# Side-chain changes in a minibinder against YppF-like protein

The target is the YppF-like protein from Bacillaceae.

Target sequence: MSVQNLINAFNEVKGRKPATADELLDFVQVNYLRGSLSLYEYQNYFKELHAQGAKKPEYFPHEELKAF

Starting binder sequence: MINLLKRLLKRAIRRFAKRYYYENPDKEILYKKLKKSLRKIKKKAEKVLKKIKKETGDPELIAAAQYVIRAIDAALFAADNSSPYLIESVLYYL

The two are predicted to dock like this:
Amino acid sequence: MSVQNLINAFNEVKGRKPATADELLDFVQVNYLRGSLSLYEYQNYFKELHAQGAKKPEYFPHEELKAF
Amino acid sequence: MINLLKRLLKRAIRRFAKRYYYENPDKEILYKKLKKSLRKIKKKAEKVLKKIKKETGDPELIAAAQYVIRAIDAALFAADNSSPYLIESVLYYL
């Protein structure tokens, strides 16, 4: 259950290395929602990535909510 | 019915985010209200999933309902960790 395993999976799927920890967080969330990761795995990856500075998936702009 | 569940979930998260960032709420109360709404939606989603399994067994509909349930559990986890960005990120994938 390591971030390196996550990076390797990202590379296998995307054909490239992740550019940022936020991109990995996005990858983790997608795989969890699709059922490829358990809730336990998702939570552990989130905690690890968050500790490394990931804060939000790549496509979560805070500013979209200001328009409401 | 799955589209309705998605709309209910999106509405709950958008309402939370609007209040969190643009109002001055008691944040503990805000998270508590969000979790209450999420658990209510989850109960509806579980009933929809059970009905799909019993009436059709359609694997695509089962997967879609399970997707919504996983999204609700992600939002509940985020609320338990006081993570407004993680709560909002669920919107992106609905």

Every structure and binding outcome described here is a computed prediction rather than a measurement.

## Trial 1

The binder changes from S to L at position 89, in helix 4. The serine hydrogen-bonds to target Q29 and rests against target P57. The resulting complex is predicted to be about as tight as the starting one, which remains the incumbent, the best design so far.

The leucine lies against target Q29 without the hydrogen bond, and binder R14 picks up target F68. The new packing may roughly offset what is lost.

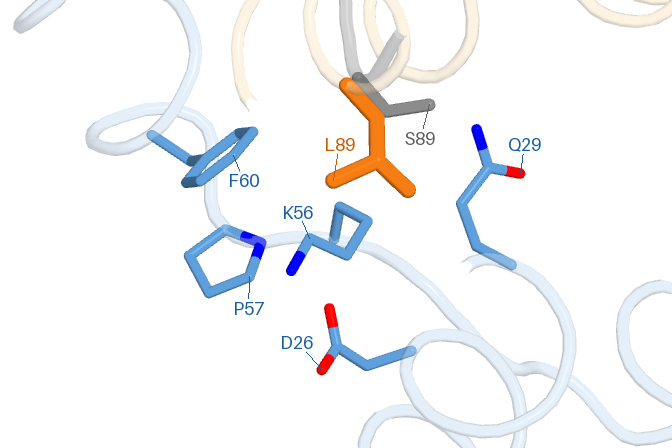
S to L at binder position 89, with the old side chain in gray, the new one in orange, and target D26, Q29, K56, P57 and F60 in blue. Each close-up shows one of several predicted models, with close polar atoms joined by dashes; the text counts only contacts that most of the models share.

## Trial 2

The change is Y to E at position 85, in helix 4, where the tyrosine touches target K56 and F60. In this variant the predicted interaction is greatly strengthened, and it becomes the incumbent.

The glutamate stays against target K56 and leaves F60. The binder also shifts, so that its Y93 reaches target P57 and its A74 loses target Y32. An acid beside a lysine is plausibly a better electrostatic match, though the altered seating may contribute too.

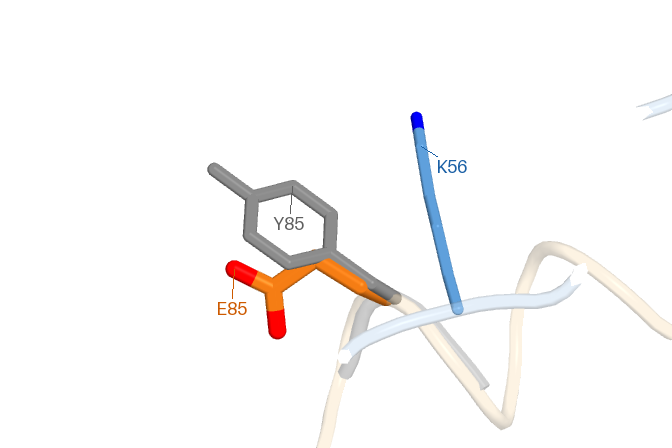
Y to E at binder position 85 beside target K56, with the old binder laid onto the new pose.

## Trial 3

This trial combines F to Q at position 77, in helix 3, with L to M at position 94, the binder's last residue. The phenylalanine covers target Y42, Q43 and F46, while the leucine only grazes target L65 and K66. Predicted affinity worsens sharply, and neither change is kept.

The glutamine keeps the same neighbours, and the methionine finds no lasting partner. Binder N81 gains target F46 and binder L86 gains target L25 and K55, but binder D73 loses target L39. A long polar side chain may suit this aromatic patch poorly, although its effect cannot be separated from the methionine's.

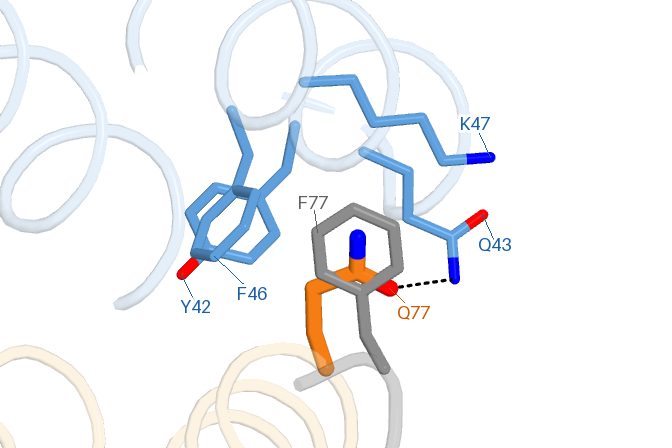
F to Q at binder position 77, with target Y42, Q43, F46 and K47.

## Trial 4

The change is Y to A at position 67, in helix 3, where the ring leans on target L33. The modelled complex is much looser than with the incumbent, so the tyrosine stays.

Alanine scarcely reaches target L33, the pose moves, and binder A74 loses target Y42. The ring probably both covers the target's leucine and helps hold helix 3 in position.

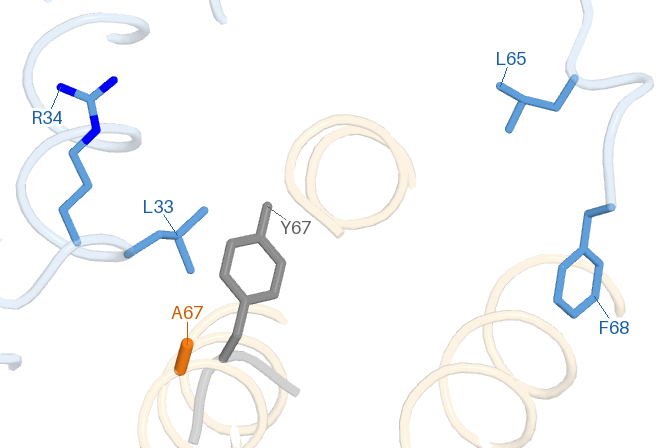
Y to A at binder position 67, with target L33, R34, L65 and F68.

## Trial 5

Here L to Y at position 86, in helix 4, accompanies L to I at position 94. Binder L86 sits against target F46 and P57, and binder L94 brushes target L65 and K66. The computed interaction is weakened, and the incumbent stands.

The tyrosine adds target L25 and K55 to the old contacts, while the isoleucine makes no steady contact. The binder moves: its Y92 gains target Y59, but its Y93 loses target P57 and the hydrogen bond to target D26. The larger ring may displace helix 4, though neither change is tested alone.

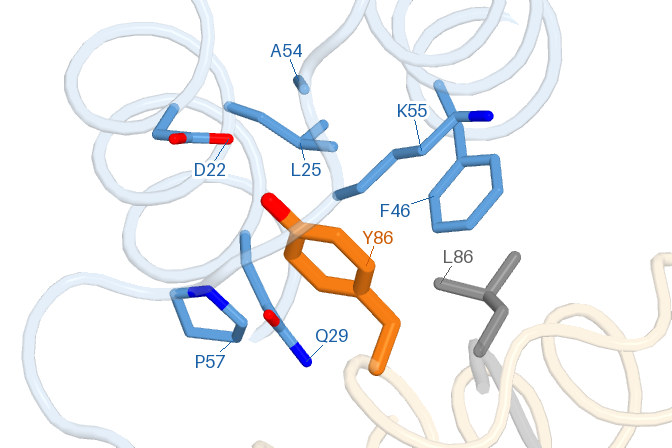
L to Y at binder position 86, with target residues including L25, F46, K55 and P57.

## Trial 6

Helix 3 takes R to I at position 70 and F to V at position 77. The arginine lies along target Y32, L33 and G35, hydrogen-bonding to the backbone of Y32 and L33. The phenylalanine touches target Y42, Q43 and F46. Predicted affinity falls steeply, and the pair is dropped.

The variant has no reliable placement on the target, so there are no new contacts to read. An isoleucine side chain cannot donate hydrogen bonds, which makes position 70 a reasonable suspect.

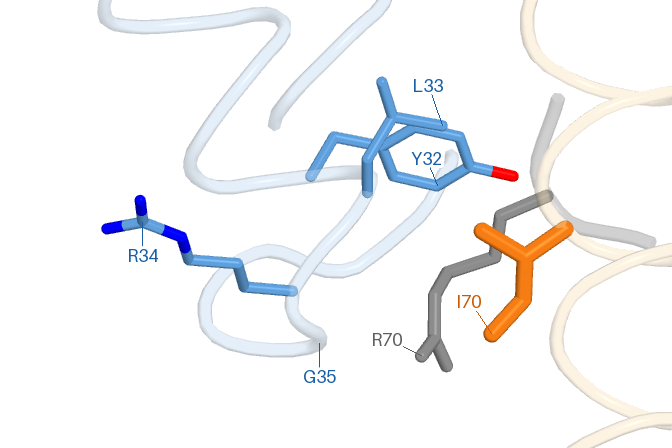
R to I at binder position 70, with target Y32, L33, R34 and G35.

## Trial 7

Now A to I at position 74, in helix 3, is paired with F to V at position 77. The alanine touches only target Y42, and the phenylalanine spans target Y42, Q43 and F46. The complex is predicted to be tighter than with the incumbent, and both changes are carried forward.

The isoleucine reaches target Q29, Y32, L33 and Y42, while the valine retains Y42 and F46. Binder D73 now touches and hydrogen-bonds to target Y32, and binder N81 meets target F46, although binder R70 gives up its hydrogen bonding to target Y32. The isoleucine probably fills hydrophobic space that alanine leaves empty, but the gain belongs to the pair. Since valine is tolerated here, suspicion for trial 6 falls more heavily on losing the arginine.

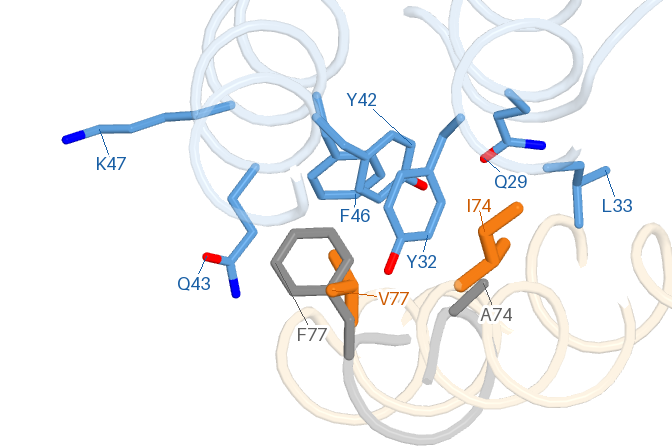
A to I at binder position 74 and F to V at position 77, with target residues including Q29, Y32, L33, Y42 and F46.

## Trial 8

The changes are V to T at position 77 and L to T at position 86. The valine contacts target Y42 and F46, and the leucine contacts target F46 and P57. In this variant the modelled interaction is strengthened, making it the new incumbent.

Binder T77 keeps the valine's contacts and adds target Q43, with a hydrogen bond. Binder T86 stays on target F46 and hydrogen-bonds to the backbone of target K55, including through its own backbone. Binder E85 also reaches that lysine. Threonine appears to suit both sites by combining compact packing with a hydroxyl, though each site's share is unknown.

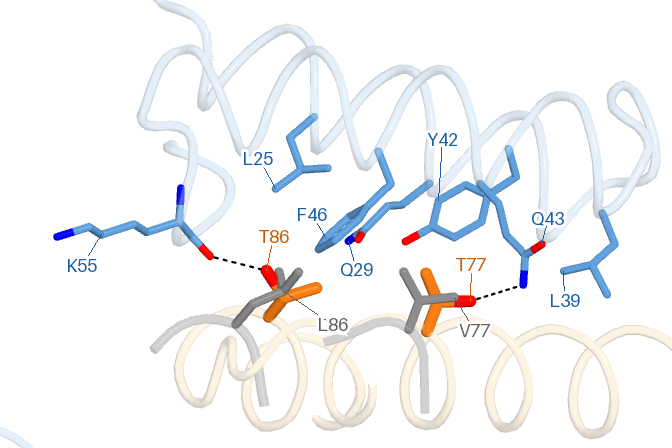
V to T at binder position 77 and L to T at position 86, with target residues including Y42, Q43, F46 and K55.

## Trial 9

Helix 3 receives I to A at position 72 and D to N at position 73. The isoleucine has no regular target partner, while the aspartate hydrogen-bonds to target Y32 and touches Y32 and L39. Expected affinity is about the same, and the incumbent is retained.

The alanine likewise stays off the target, and the asparagine reproduces the aspartate's contacts, although binder Y92 loses target F60. Hydrogen bonding seems to matter more than charge at position 73.

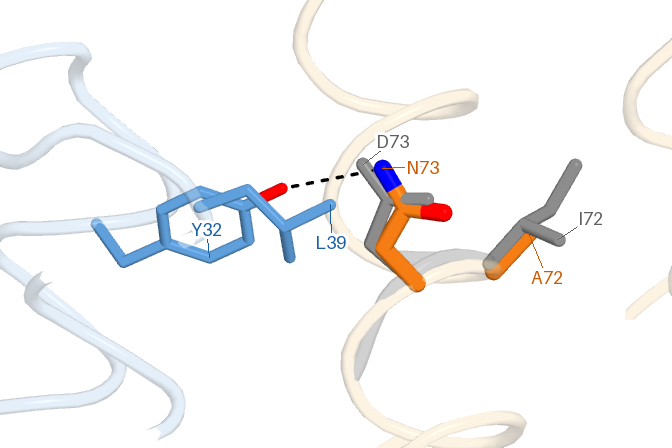
I to A at binder position 72 and D to N at position 73, with target Y32 and L39.

## Trial 10

The single change is R to L at position 70. In the incumbent, the arginine runs across target Y32, L33 and G35 and hydrogen-bonds to the L33 backbone. The predicted complex is far looser, so the arginine stays.

No dependable pose emerges. Leucine offers hydrophobic surface but lacks arginine's reach and hydrogen-bond donors. These probably matter because the target helix ends here, and helix ends of this kind leave backbone carbonyls available.

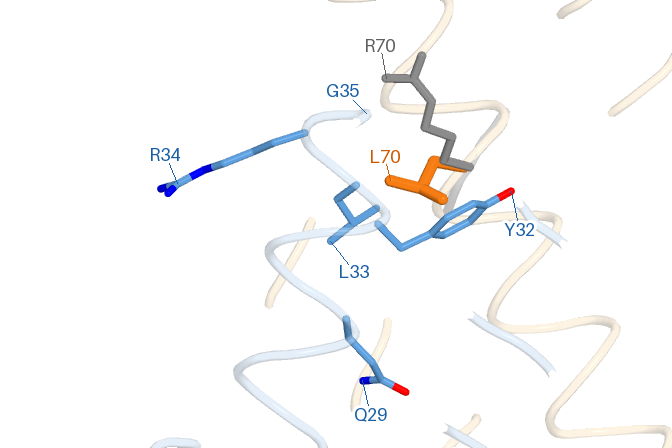
R to L at binder position 70, with the variant laid onto the earlier design's pose beside target Q29, Y32, L33, R34 and G35.

## Trial 11

This trial joins N to L at position 81, in helix 3, with E to I at position 85. The asparagine touches target F46, and the glutamate lies against target K55 and K56. The computed interaction is greatly weakened, and both changes are discarded.

The leucine contacts target F46 and K47, while the isoleucine keeps only target K55. Removing the acid from beside the lysines is a likely cost, consistent with trial 2, but the leucine may share the blame.

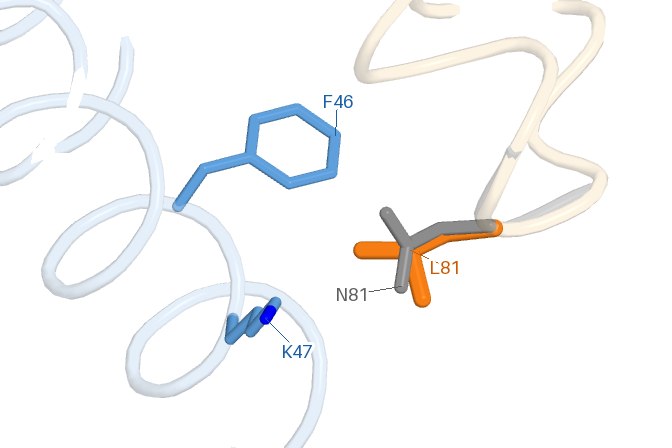
N to L at binder position 81, with target F46 and K47.

## Trial 12

The changes are R to Q at position 70 and Y to W at position 92, in helix 4. The arginine contacts target Y32, L33 and G35 and bonds to the L33 backbone; the tyrosine rests on target F60 and P61. Predicted affinity drops a long way, leaving the incumbent in place.

The glutamine still touches target Y32 and L33 but loses G35 and the hydrogen bond, and the tryptophan moves to target Y59. Binder A78 gains target F46, and binder T86 bonds to target H50, without rescuing the variant. Glutamine may be too short to replace arginine, though the rearrangement at position 92 could also hurt.

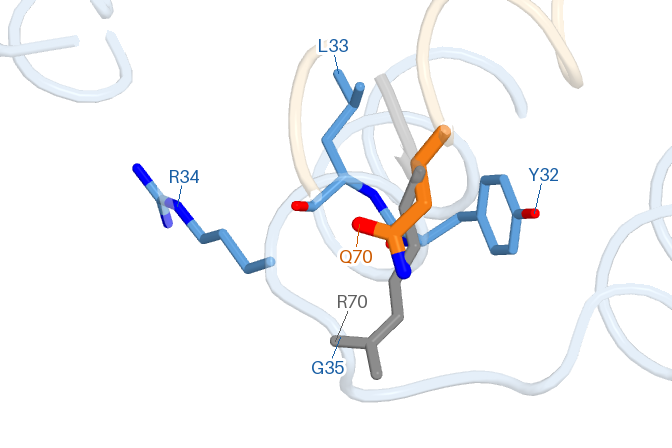
R to Q at binder position 70, with target Y32, L33, R34 and G35.

## Trial 13

Next come R to M at position 70 and A to L at position 71, neighbours in helix 3. The arginine holds target Y32, L33 and G35, while the alanine only skims L33. The complex is expected to be much looser than with the incumbent, and neither change survives.

The binder cannot be placed with confidence. Methionine is long and flexible but has no charged, hydrogen-bonding tip, which suggests that length alone is insufficient. Crowding from the added leucine is also possible.

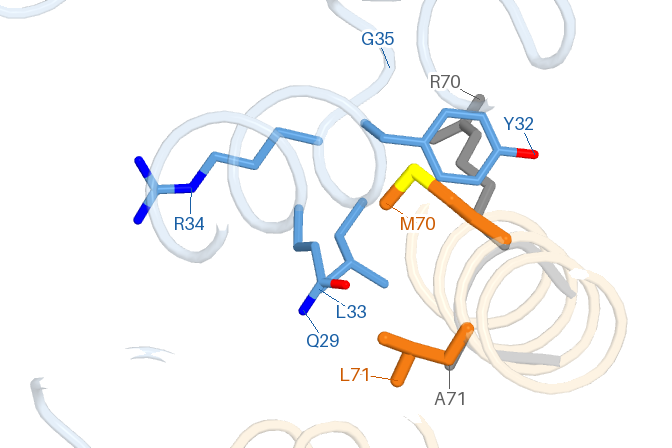
R to M at binder position 70 and A to L at position 71, with the variant laid onto the earlier design's pose near target Y32, L33 and G35.

## Trial 14

Here S to D at position 83, in a loop, accompanies Y to W at position 93, in helix 4. The serine makes glancing contact with target F46, H50 and K55. The tyrosine hydrogen-bonds to target D26 and Q29 and sits against Q29, V30 and L33. The modelled interaction is severely weakened, and the incumbent holds.

The tryptophan touches the same residues but forms no hydrogen bonds to them. The aspartate settles against target F46 and H50, while binder E85 loses its contact with target K55 and binder T86 its hydrogen bonds to that residue. Either disruption could account for the result.

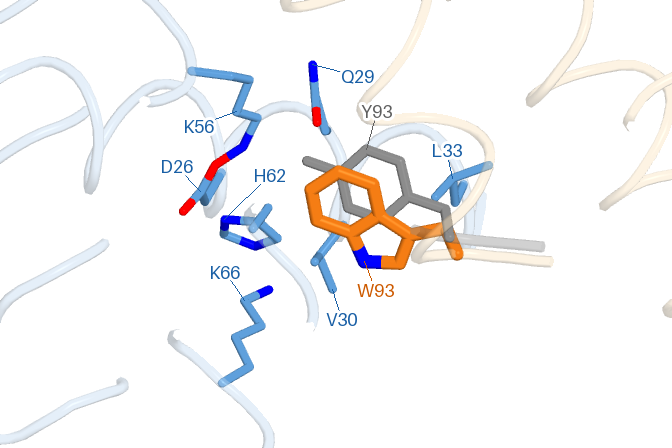
Y to W at binder position 93, with target residues including D26, Q29, V30 and L33.

## Trial 15

The binder takes Y to F at position 22, in helix 1, and D to N at position 73. The tyrosine hardly reaches target K66; the aspartate touches target Y32 and L39 and bonds to Y32. Predicted affinity is essentially maintained, and neither change is adopted.

The phenylalanine has no persistent target contact, and the asparagine again preserves the aspartate's interactions. Both the hydroxyl at position 22 and the charge at position 73 appear dispensable.

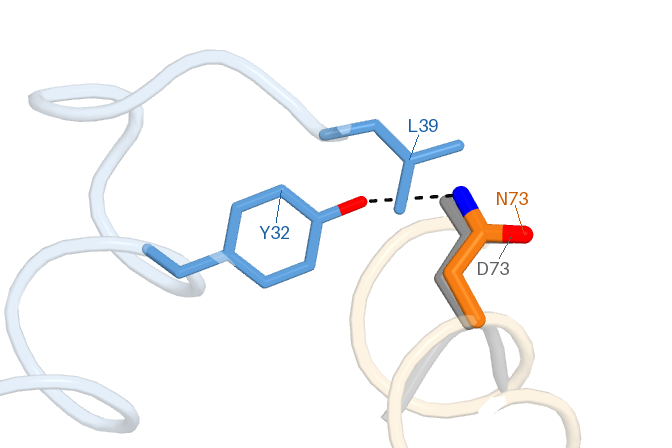
D to N at binder position 73, with target Y32 and L39.

## Trial 16

The change is I to E at position 74, where the isoleucine nestles among target Q29, Y32, L33 and Y42. The computed complex is far looser than with the incumbent, so the isoleucine stays.

The prediction yields no trustworthy arrangement of the two proteins. Burying a carboxylate in this largely hydrophobic site would strip it of water without supplying a countercharge, which is the likely penalty.

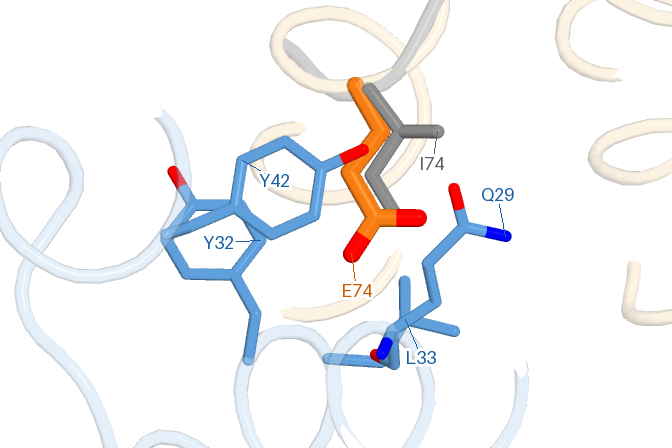
I to E at binder position 74, with the variant laid onto the earlier design's pose among target Q29, Y32, L33 and Y42.

## Trial 17

This trial pairs T to R at position 77 with E to D at position 88, in helix 4. The threonine touches target Y42, Q43 and F46 and bonds to Q43, whereas the glutamate has no stable target contact. The predicted interaction is much weakened, and the pair is set aside.

The arginine keeps the threonine's contacts, hydrogen bond included, and the aspartate stays clear of the target. However, binder D73 loses target L39 and binder T86 loses target F46. The long arginine may disturb the surrounding packing, as glutamine may in trial 3, although neither is tested alone.

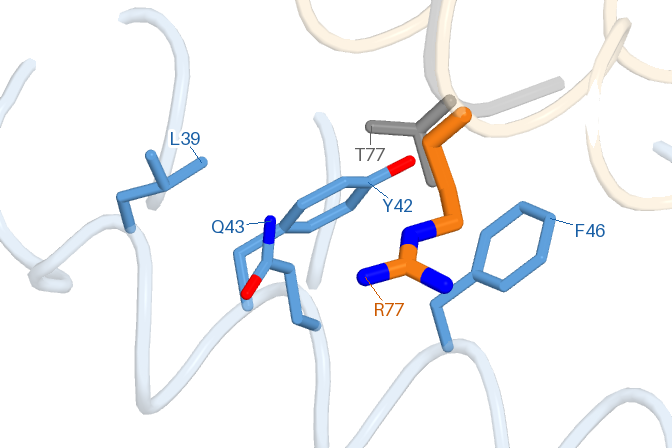
T to R at binder position 77, with target L39, Y42, Q43 and F46.

## Trial 18

The change is E to H at position 88, where the glutamate has no consistent partner on the target. The complex is predicted to be about as tight as before, and the incumbent remains.

The histidine does not engage the target either, which probably explains the tolerance. Binder S89 loses its hydrogen bond to target Q29 at little apparent cost, echoing trial 1.

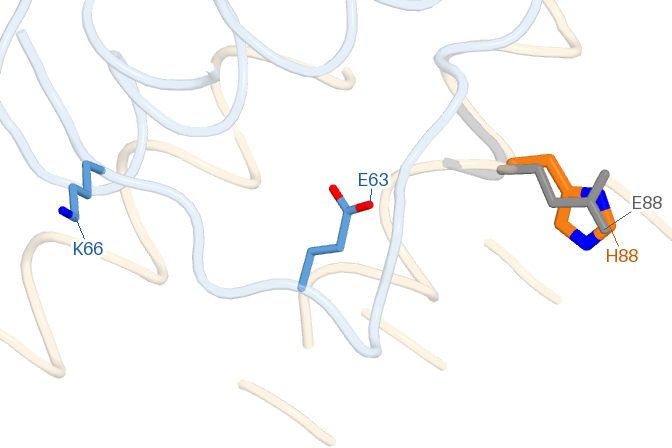
E to H at binder position 88, with target E63 and K66.

## The best design

The best design overall comes from trial 8 and is predicted to bind far better than the start, with a confidently modelled interface. It carries A to I at position 74, F to T at position 77, Y to E at position 85 and L to T at position 86.

Final binder sequence: MINLLKRLLKRAIRRFAKRYYYENPDKEILYKKLKKSLRKIKKKAEKVLKKIKKETGDPELIAAAQYVIRAIDIALTAADNSSPETIESVLYYL

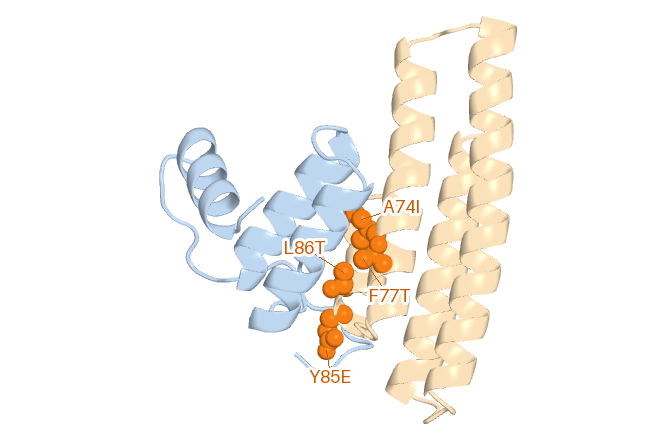
The whole final complex, with the target in pale blue, the binder in pale orange and the side chains that differ from the start as orange spheres.

## What this target wants from a binder

The predictions favor an interface carried by binder helices 3 and 4. Around target Y32 and L33, they favor a large ring at position 67, an arginine at position 70 that reaches the target backbone, and a hydrophobic side chain such as isoleucine at position 74. Position 73 accepts either aspartate or asparagine to hydrogen-bond with target Y32.

Near target F46, compact threonines are favored at positions 77 and 86, bonding to target Q43 and the K55 backbone respectively. Position 85 is best acidic, beside target K55 and K56, and a tyrosine at position 93 supplies both packing and hydrogen bonds around target D26 and Q29. Positions 22, 72, 88 and 89 look more forgiving.

Single changes argue most clearly against trimming position 67 to alanine, replacing the arginine at 70, or burying an acid at 74. With less certainty, because the changes come in pairs, the predictions also disfavor long polar side chains at 77, a bulky ring at 86, hydrophobic replacements at 81 and 85, aspartate at 83, and tryptophan at 92 or 93.